The target is a SpoU-type tRNA/rRNA methyltransferase domain-containing protein from Thermanaerothrix daxensis.

Target sequence: MLDNLRSAYNVGSIFRIADACGVSPLYLGGITPLPTHPGVKKTALGAEETLPWSYTPNSVKLAQTLKHEGYFLLGVETAGNARSLFDLEKISLSQPVTIVVGNEIAGIDPGLQHLCDTLVWIPMRGYKRSLNVAVAFGIVAYFLRYLTRGTLPEDIDEGSARG

Starting minibinder: NDRRYDFLENMPPDKNFEFFEMFKRKFRRKMREKMKEKGGPLTKDDIKKIAREVLEEVIEEMAEIMAEEMKEEEGEEGQ

Backbone model:
């Protein structure tokens, strides 16, 4: 779930990375640029045509629906009270996971943060520098795939057959 | 130097994907190597430690790539 992202280039990057990770669908919320935006098309490089996505004007309402359907909402936050990604211990590994990323400056909307089952941040080498939101999304998504399996999964880009 | 890591906050879009792909490639490699070393499946602690190590390696390698590319791209940066 992309909550009020500002940058079409970040959205395009997230499309490419989500496609590479096998994450679908993407939910584009509020002011988030859509795949019809030239900046998204320029950076997504065709992933916007293959990866399922939908728009919601209200990310909070969609989050409530997903939680009711049994999804674990994992918020990626760059600030303060989030837990380290590498200290995750209470994720139900059998639940489907929705990854929530927010505005590049303001972060995840407070109402949406309250709905997240947990908030994580990616530890960096001794500095408070934040990763780009698209990169942070990819690291979280890929780490979770291995954490849930405990073994090397078959990689989609290593010749996975369609269908 | 602080400038060495400035790219983390404002990477070009193609560098975002390169960063992620490098992370993915190194993570898979280290996990495979660890599985061979142990002769069995990885624990959650193994996976966490490898992910931390890989992230640090990718940051340093990307910093080197960005520094080298700045030397080669004279005239583009000044606009």
């Amino acid at each position: 779930m992309l909550d009020n992202l500002r940058s079409a280039y970040n959205v395009g990057s997230i499309f490419r990375i989500a496609d590479a990770c096998g994450v679908s669908p993407l939910y584009l919320g509020g002011i988030t640029p859509l795949p019809t935006h030239p900046g998204v098309k320029k950076t997504a490089l065709g992933a916007e045509e293959t990866l399922p996505w939908s728009y919601t004007p209200n990310s909070v309402k969609l989050a409530q629906t997903l939680k009711h359907e049994g999804y674990f909402l994992l918020g990626v936050e760059t600030a303060g009270n989030a837990r380290s990604l590498f200290d995750l211990e209470k994720i139900s590994l059998s639940q489907p996971v929705t990854i929530v990323v927010g505005n590049e400056i303001a972060g995840i909307d407070p109402g949406l943060q309250h709905l997240c089952d947990t908030l994580v941040w990616i530890p960096m080498r001794g500095y408070k520098r934040s990763l780009n939101v698209a990169v942070a999304f990819g690291i979280v998504a890929y780490f979770l795939r291995y954490l849930t399996r405990g073994t090397l999964p078959e990689d989609i880009d290593e010749g996975s057959a369609r269908g | 130097n602080d400038r060495r890591y400035d790219f983390l906050e404002n990477m070009p879009p193609d560098k975002n994907f390169e960063f992620f792909e490098m992370f993915k490639r190194k993570f898979r490699r280290k996990m495979r190597e660890k599985m061979k070393e142990k002769g069995g499946p990885l624990t959650k602690d193994d996976i966490k430690k490898i992910a931390r190590e890989v992230l640090e390696e990718v940051i340093e390698e990307m910093a080197e790539i960005m520094a080298e590319e700045m030397k080669e791209e004279e005239g583009e940066e000044g606009q």

All structures and outcomes here are computational predictions, and none has been tested experimentally.

## Step 1: F27M/L55F

F27M/L55F is predicted to bind worse than the starting design. In binder helix 2, F27 lies against target Y142, F143 and Y146, whereas methionine keeps only Y146. In helix 3, F55 retains leucine's contact with target F86 and adds I122, M124, L131 and I139. The lost aromatic packing may outweigh this wider reach.

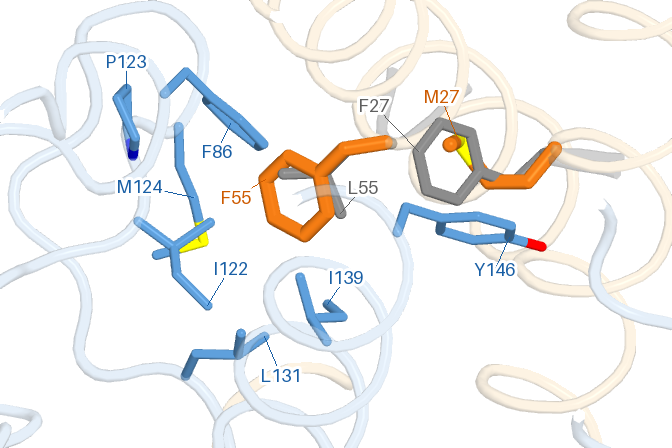
Binder changes F27M/L55F (old side chains gray, new orange) with target residues in blue, including F86, M124, I139 and Y146. Dashes in these pictures mark polar contacts in a single prediction; the text counts only contacts that most of the models share.

## Step 2: K24R/K44S

The calculation is largely indifferent to K24R/K44S, so the starting design remains the running best. Binder R24 rests on target Y142 as lysine does, while the short S44 only grazes target L147, suggesting that close packing there is dispensable.

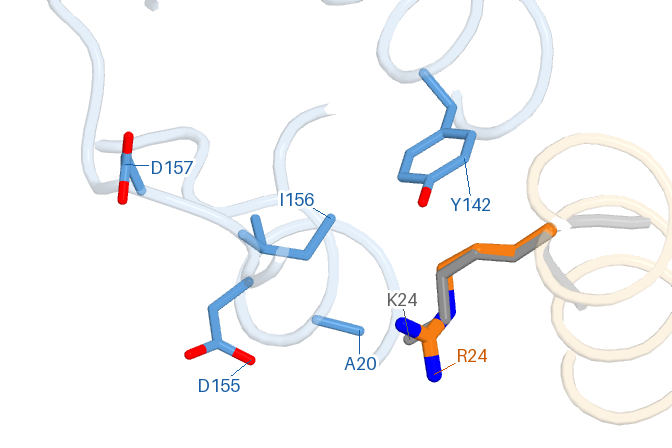
Binder change K24R with target A20, Y142 and D155 to D157.

## Step 3: F19L/M31Q

F19L/M31Q is disfavored by the calculation. Originally, binder F19 meets target L131 and V135, and binder M31 meets target Y146 and L152. The variant cannot be placed reliably, perhaps because it shrinks one hydrophobic side chain and makes the other polar.

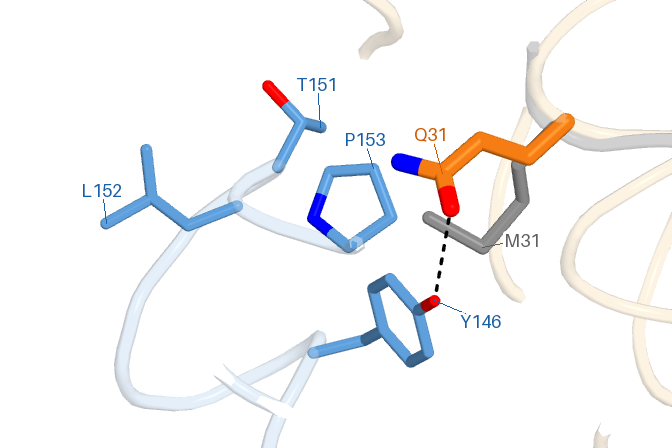
Binder change M31Q with target Y146, T151, L152 and P153.

## Step 4: F23L/M35T

Predicted binding stays about level with F23L/M35T, which is not kept. Binder L23 preserves the contact with target I139 and adds F143, while binder T35 gives up target L152. An aliphatic side chain thus seems acceptable at position 23.

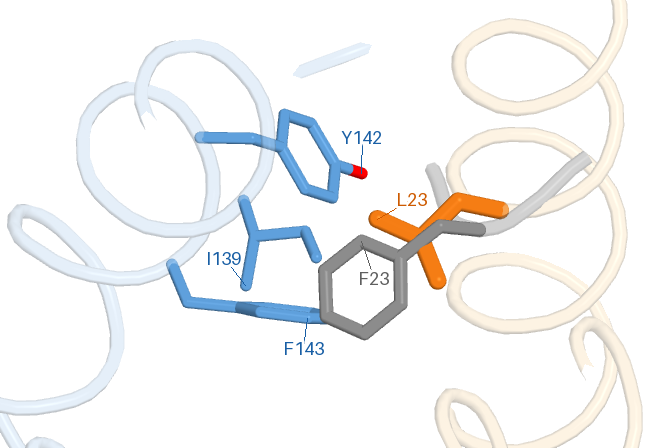
Binder change F23L with target I139, Y142 and F143.

## Step 5: F20T/E21N

With F20T/E21N, the design is predicted to bind worse. Binder F20 occupies a largely nonpolar patch of target I17, C21, G138 and Y142. In the variant's altered pose, T20 reaches only Y142, and N21 loses glutamate's marginal contact with target A20. Threonine's hydroxyl may suit this patch poorly.

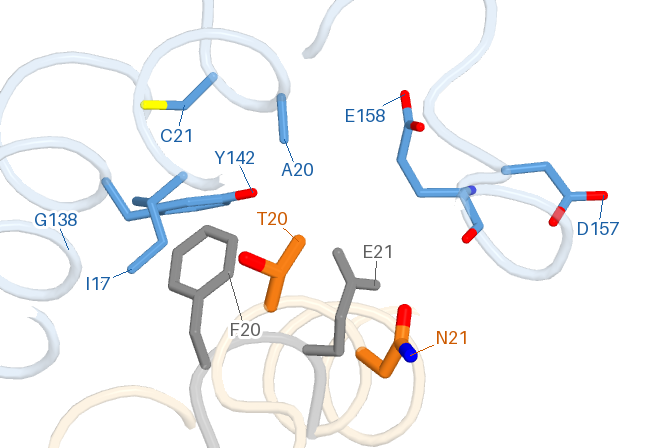
Binder changes F20T/E21N with target residues including I17, A20, C21, G138 and Y142.

## Step 6: F17I/F27P

The calculation strongly disfavors F17I/F27P. The binder loses the rings that rest on target R16 and I17 (F17) and on target Y142, F143 and Y146 (F27), and no dependable pose emerges. Proline lacks a backbone amide hydrogen and may disrupt helix 2, although its effect is not isolated.

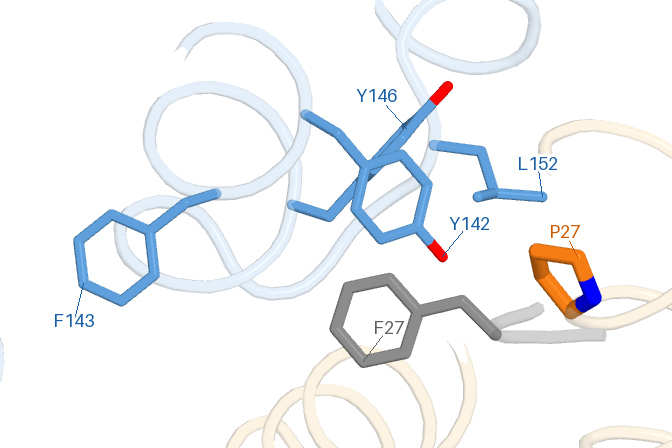
Binder change F27P with target Y142, F143, Y146 and L152.

## Step 7: M35L/A51L

M35L/A51L is predicted to bind about as well as the running best and is not adopted. Binder L35 still meets target L152, and binder L51 adds target L85 to alanine's partners, F86 and F143. There appears to be room for leucine at position 51, without evident benefit.

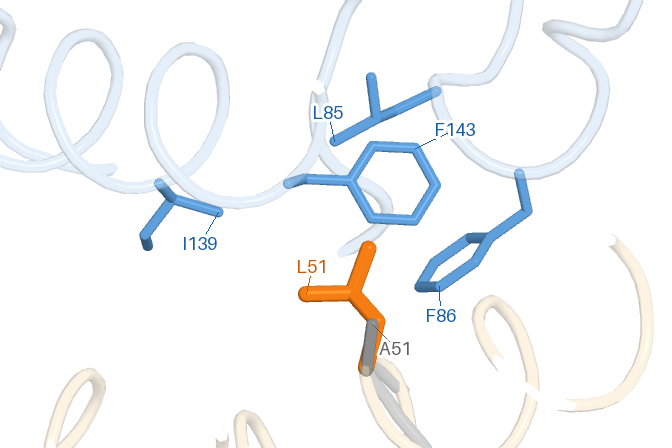
Binder change A51L with target L85, F86, I139 and F143.

## Step 8: F17L/F23H

Far worse binding is predicted for F17L/F23H. Binder F17 and F23 contact target R16/I17 and I139, respectively, but the variant's placement is uncertain. A polar histidine facing I139 is a plausible liability, and the loss of the ring at position 17 may contribute.

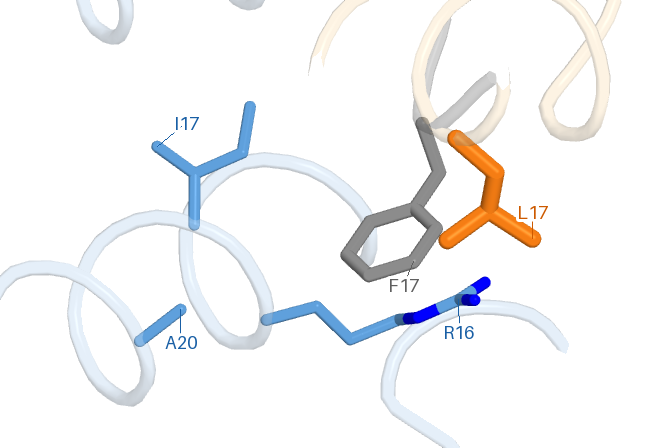
Binder change F17L with target R16, I17 and A20.

## Step 9: E9Q/F20V

E9Q/F20V is favored by the calculation and becomes the running best. In binder helix 1, E9 only brushes target R129 and S130, whereas Q9 hydrogen-bonds to the backbone and side chain of S130. Binder V20 keeps target I17, G138 and Y142 and trades C21 for V135. Nearby, binder E21 gains a hydrogen bond to target Y142, and binder R28 reaches target Y146.

Valine resembles the threonine of step 5 in shape, so nonpolar character may matter more than bulk at position 20. Neither change, however, can be credited alone.

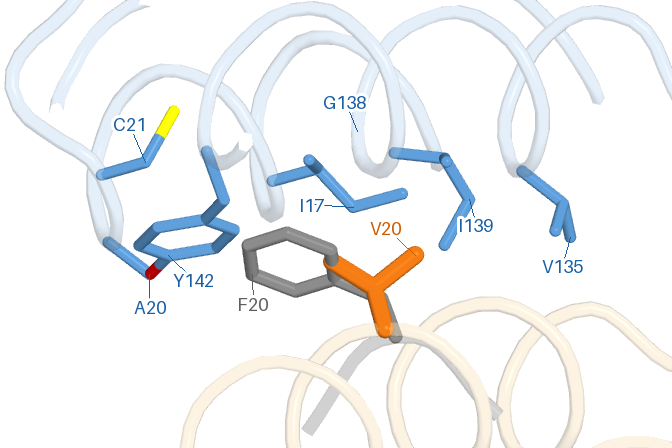
Binder change F20V with target residues including I17, C21, V135, G138 and Y142.

## Step 10: D6N/E21L

Against the new running best, D6N/E21L is predicted to bind worse. Neutralizing binder D6 removes its salt bridge to target R129, and binder L21 cannot form glutamate's hydrogen bond to target Y142. Either polar loss could account for the result.

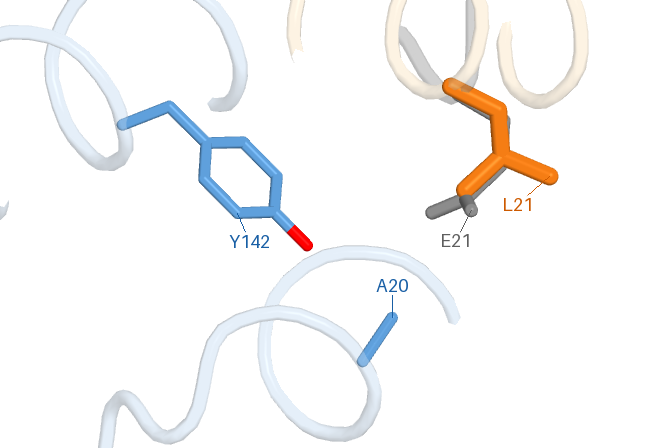
Binder change E21L with target A20 and Y142.

## Step 11: D2S/N16A

D2S/N16A is predicted to bind better and is carried forward alongside E9Q/F20V. Binder position 2 loses its backbone hydrogen bond to target R129. Binder A16 gives up asparagine's hydrogen bond to target S13 and only skims I17, N132 and V135, while binder M11 settles against V135. That new hydrophobic contact may help, but the contacts, mostly losses, do not clearly explain the gain.

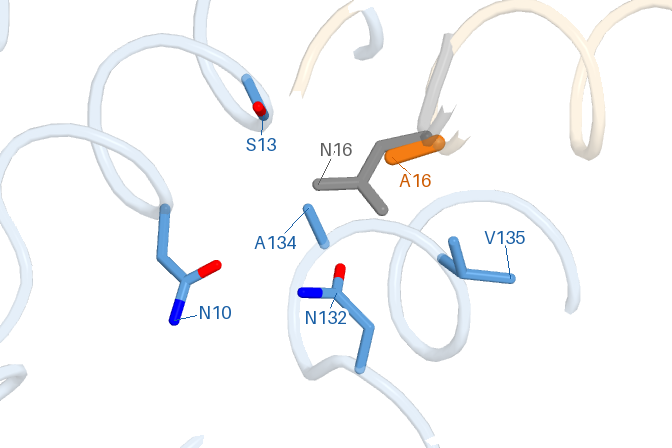
Binder change N16A with target N10, S13, N132, A134 and V135.

## Step 12: M11N/R32W

M11N/R32W is heavily disfavored by the calculation. Asparagine in the binder's loop loses methionine's contact with target V135, and the pose changes. Binder position 32 has no persistent target contact either way, which points toward M11N, although an indirect effect of tryptophan remains possible.

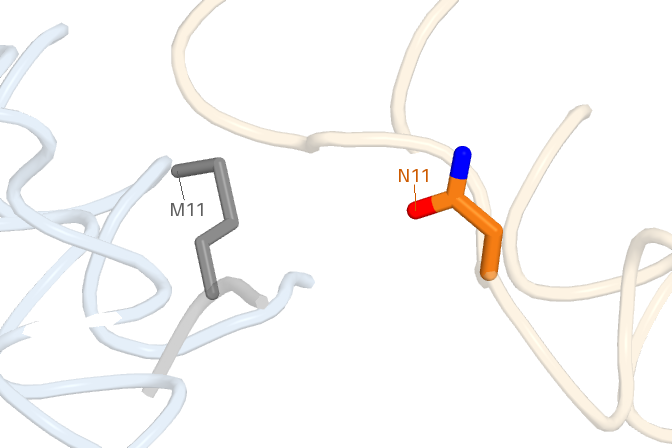
Binder change M11N, with the old binder superposed on the new pose and no target residue near enough to draw.

## Step 13: P13L/K48M

The calculation disfavors P13L/K48M. Binder L13 meets target Y9 and T43 just as proline does. Binder M48 stays against target F86 and F143 and adds D87 and L88, but loses L147 and lysine's hydrogen bond to the L88 backbone. That bond may matter, as may proline's rigidity early in helix 2.

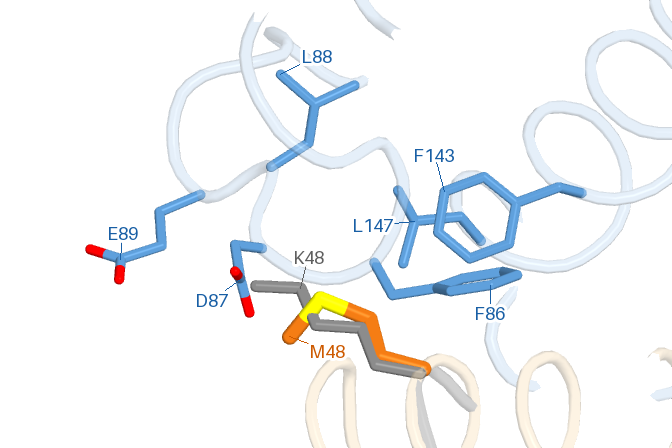
Binder change K48M with target F86 to E89, F143 and L147.

## Step 14: F23L/I47W

Worse binding is predicted for F23L/I47W. Binder L23 keeps target I139 and exchanges Y142 for F143. Binder W47 adds target F143 to Y146 and L147, while binder V20 loses target V135 and Y142. Since F23L is tolerated in step 4, tryptophan's bulk is the likelier cause, though the backgrounds differ.

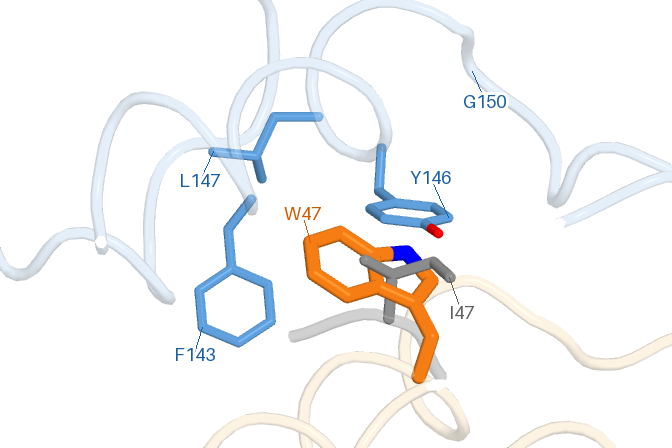
Binder change I47W with target F143, Y146, L147 and G150.

## Step 15: Q9R/F17M

Q9R/F17M makes little difference to predicted binding and is set aside. Binder R9 remains against target S130, and binder M17 retains target R16 and I17 while swapping A20 for S13. Flexible methionine can apparently stand in for this ring.

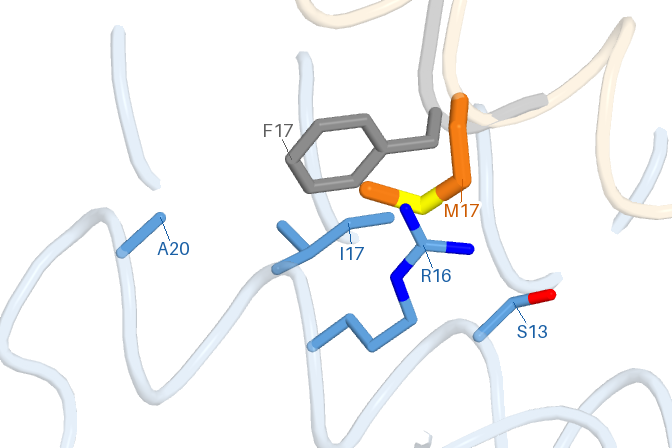
Binder change F17M with target S13, R16, I17 and A20.

## Step 16: F19M/A51I

The F19M/A51I variant is predicted to bind far worse. Binder M19 keeps target V135 but loses I139, and binder L8 and M11 lose target L131 and V135, respectively. Binder I51 retains target F86 and F143. Looser packing around position 19 may be responsible, or β-branched isoleucine may fit helix 3 less well than alanine or leucine.

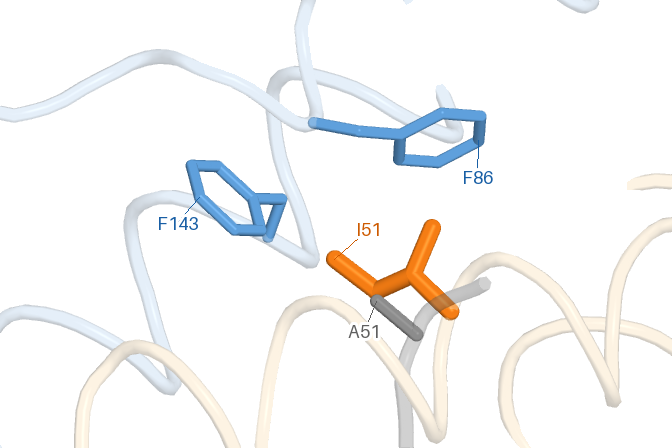
Binder change A51I with target F86 and F143.

## Step 17: K44M/L55M

K44M/L55M is disfavored by the calculation. Binder M44 still meets target L147, but binder M55 leaves target F86 and I139 for I122 and M124. Together with step 1, this suggests that leucine's shape suits position 55, though both tests include a second change.

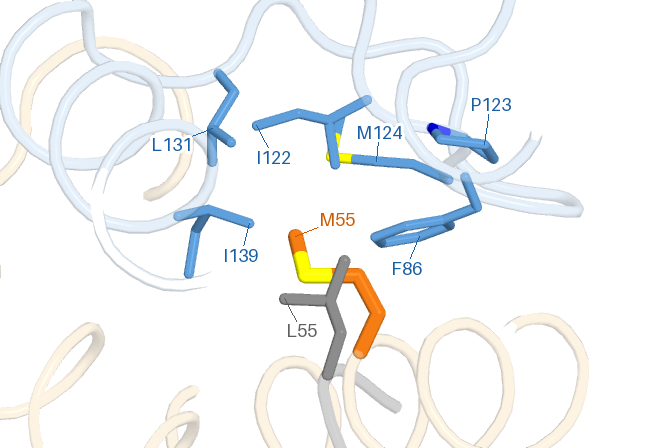
Binder change L55M with target residues including F86, I122, M124 and I139.

## Step 18: Q9K/K24R

The calculation shows no clear preference for or against Q9K/K24R, and the running best stands. Binder K9 and R24 preserve the contacts with target S130 and Y142, respectively, consistent with both positions accepting more than one long, polar side chain.

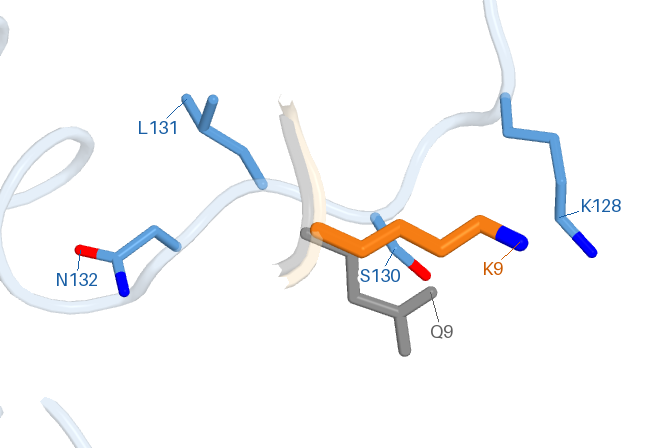
Binder change Q9K with target K128, S130, L131 and N132.

## The resulting design and the target's preferences

The overall best design carries D2S/E9Q/N16A/F20V. It is predicted to bind far better than the start, and its interface is modelled with confidence.

Final sequence: NSRRYDFLQNMPPDKAFEFVEMFKRKFRRKMREKMKEKGGPLTKDDIKKIAREVLEEVIEEMAEIMAEEMKEEEGEEGQ

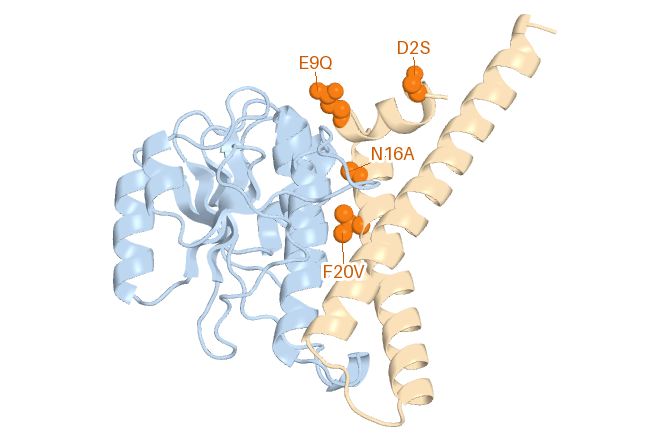
The final complex, with the target pale blue, the binder pale orange and side chains that differ from the start as orange spheres.

The predictions favor a broad hydrophobic face with polar contacts around it, although paired changes make each single-position preference an inference. In binder helix 2, F19, V20, F23, F27 and M31 cover the target helix from V135 to Y146. Phenylalanine appears preferred at 19 and 27, and a compact nonpolar residue at 20. Methionine is tolerated at 17 and leucine at 23, and alanine suffices at 16. In helix 3, binder I47, A51 (or leucine) and L55 supply aliphatic packing against target F86, I139, F143, Y146 and L147.

Around this core, the predictions favor keeping binder M11 against target V135, binder K48 bonded to the target L88 backbone, and glutamine, arginine or lysine at binder position 9 beside target S130. They also favor retaining the binder's acidic D6/E21 pair. The backbone hydrogen bond from binder L8 to target N132 and the salt bridge from binder E60 to target R125 appear in both starting and final designs, but are not probed.

The calculations argue against polar replacements at binder positions 11, 20, 23 and 31, proline at 27, tryptophan at 47 and isoleucine at 51. They do not reliably favor a side chain merely because it reaches more of the target.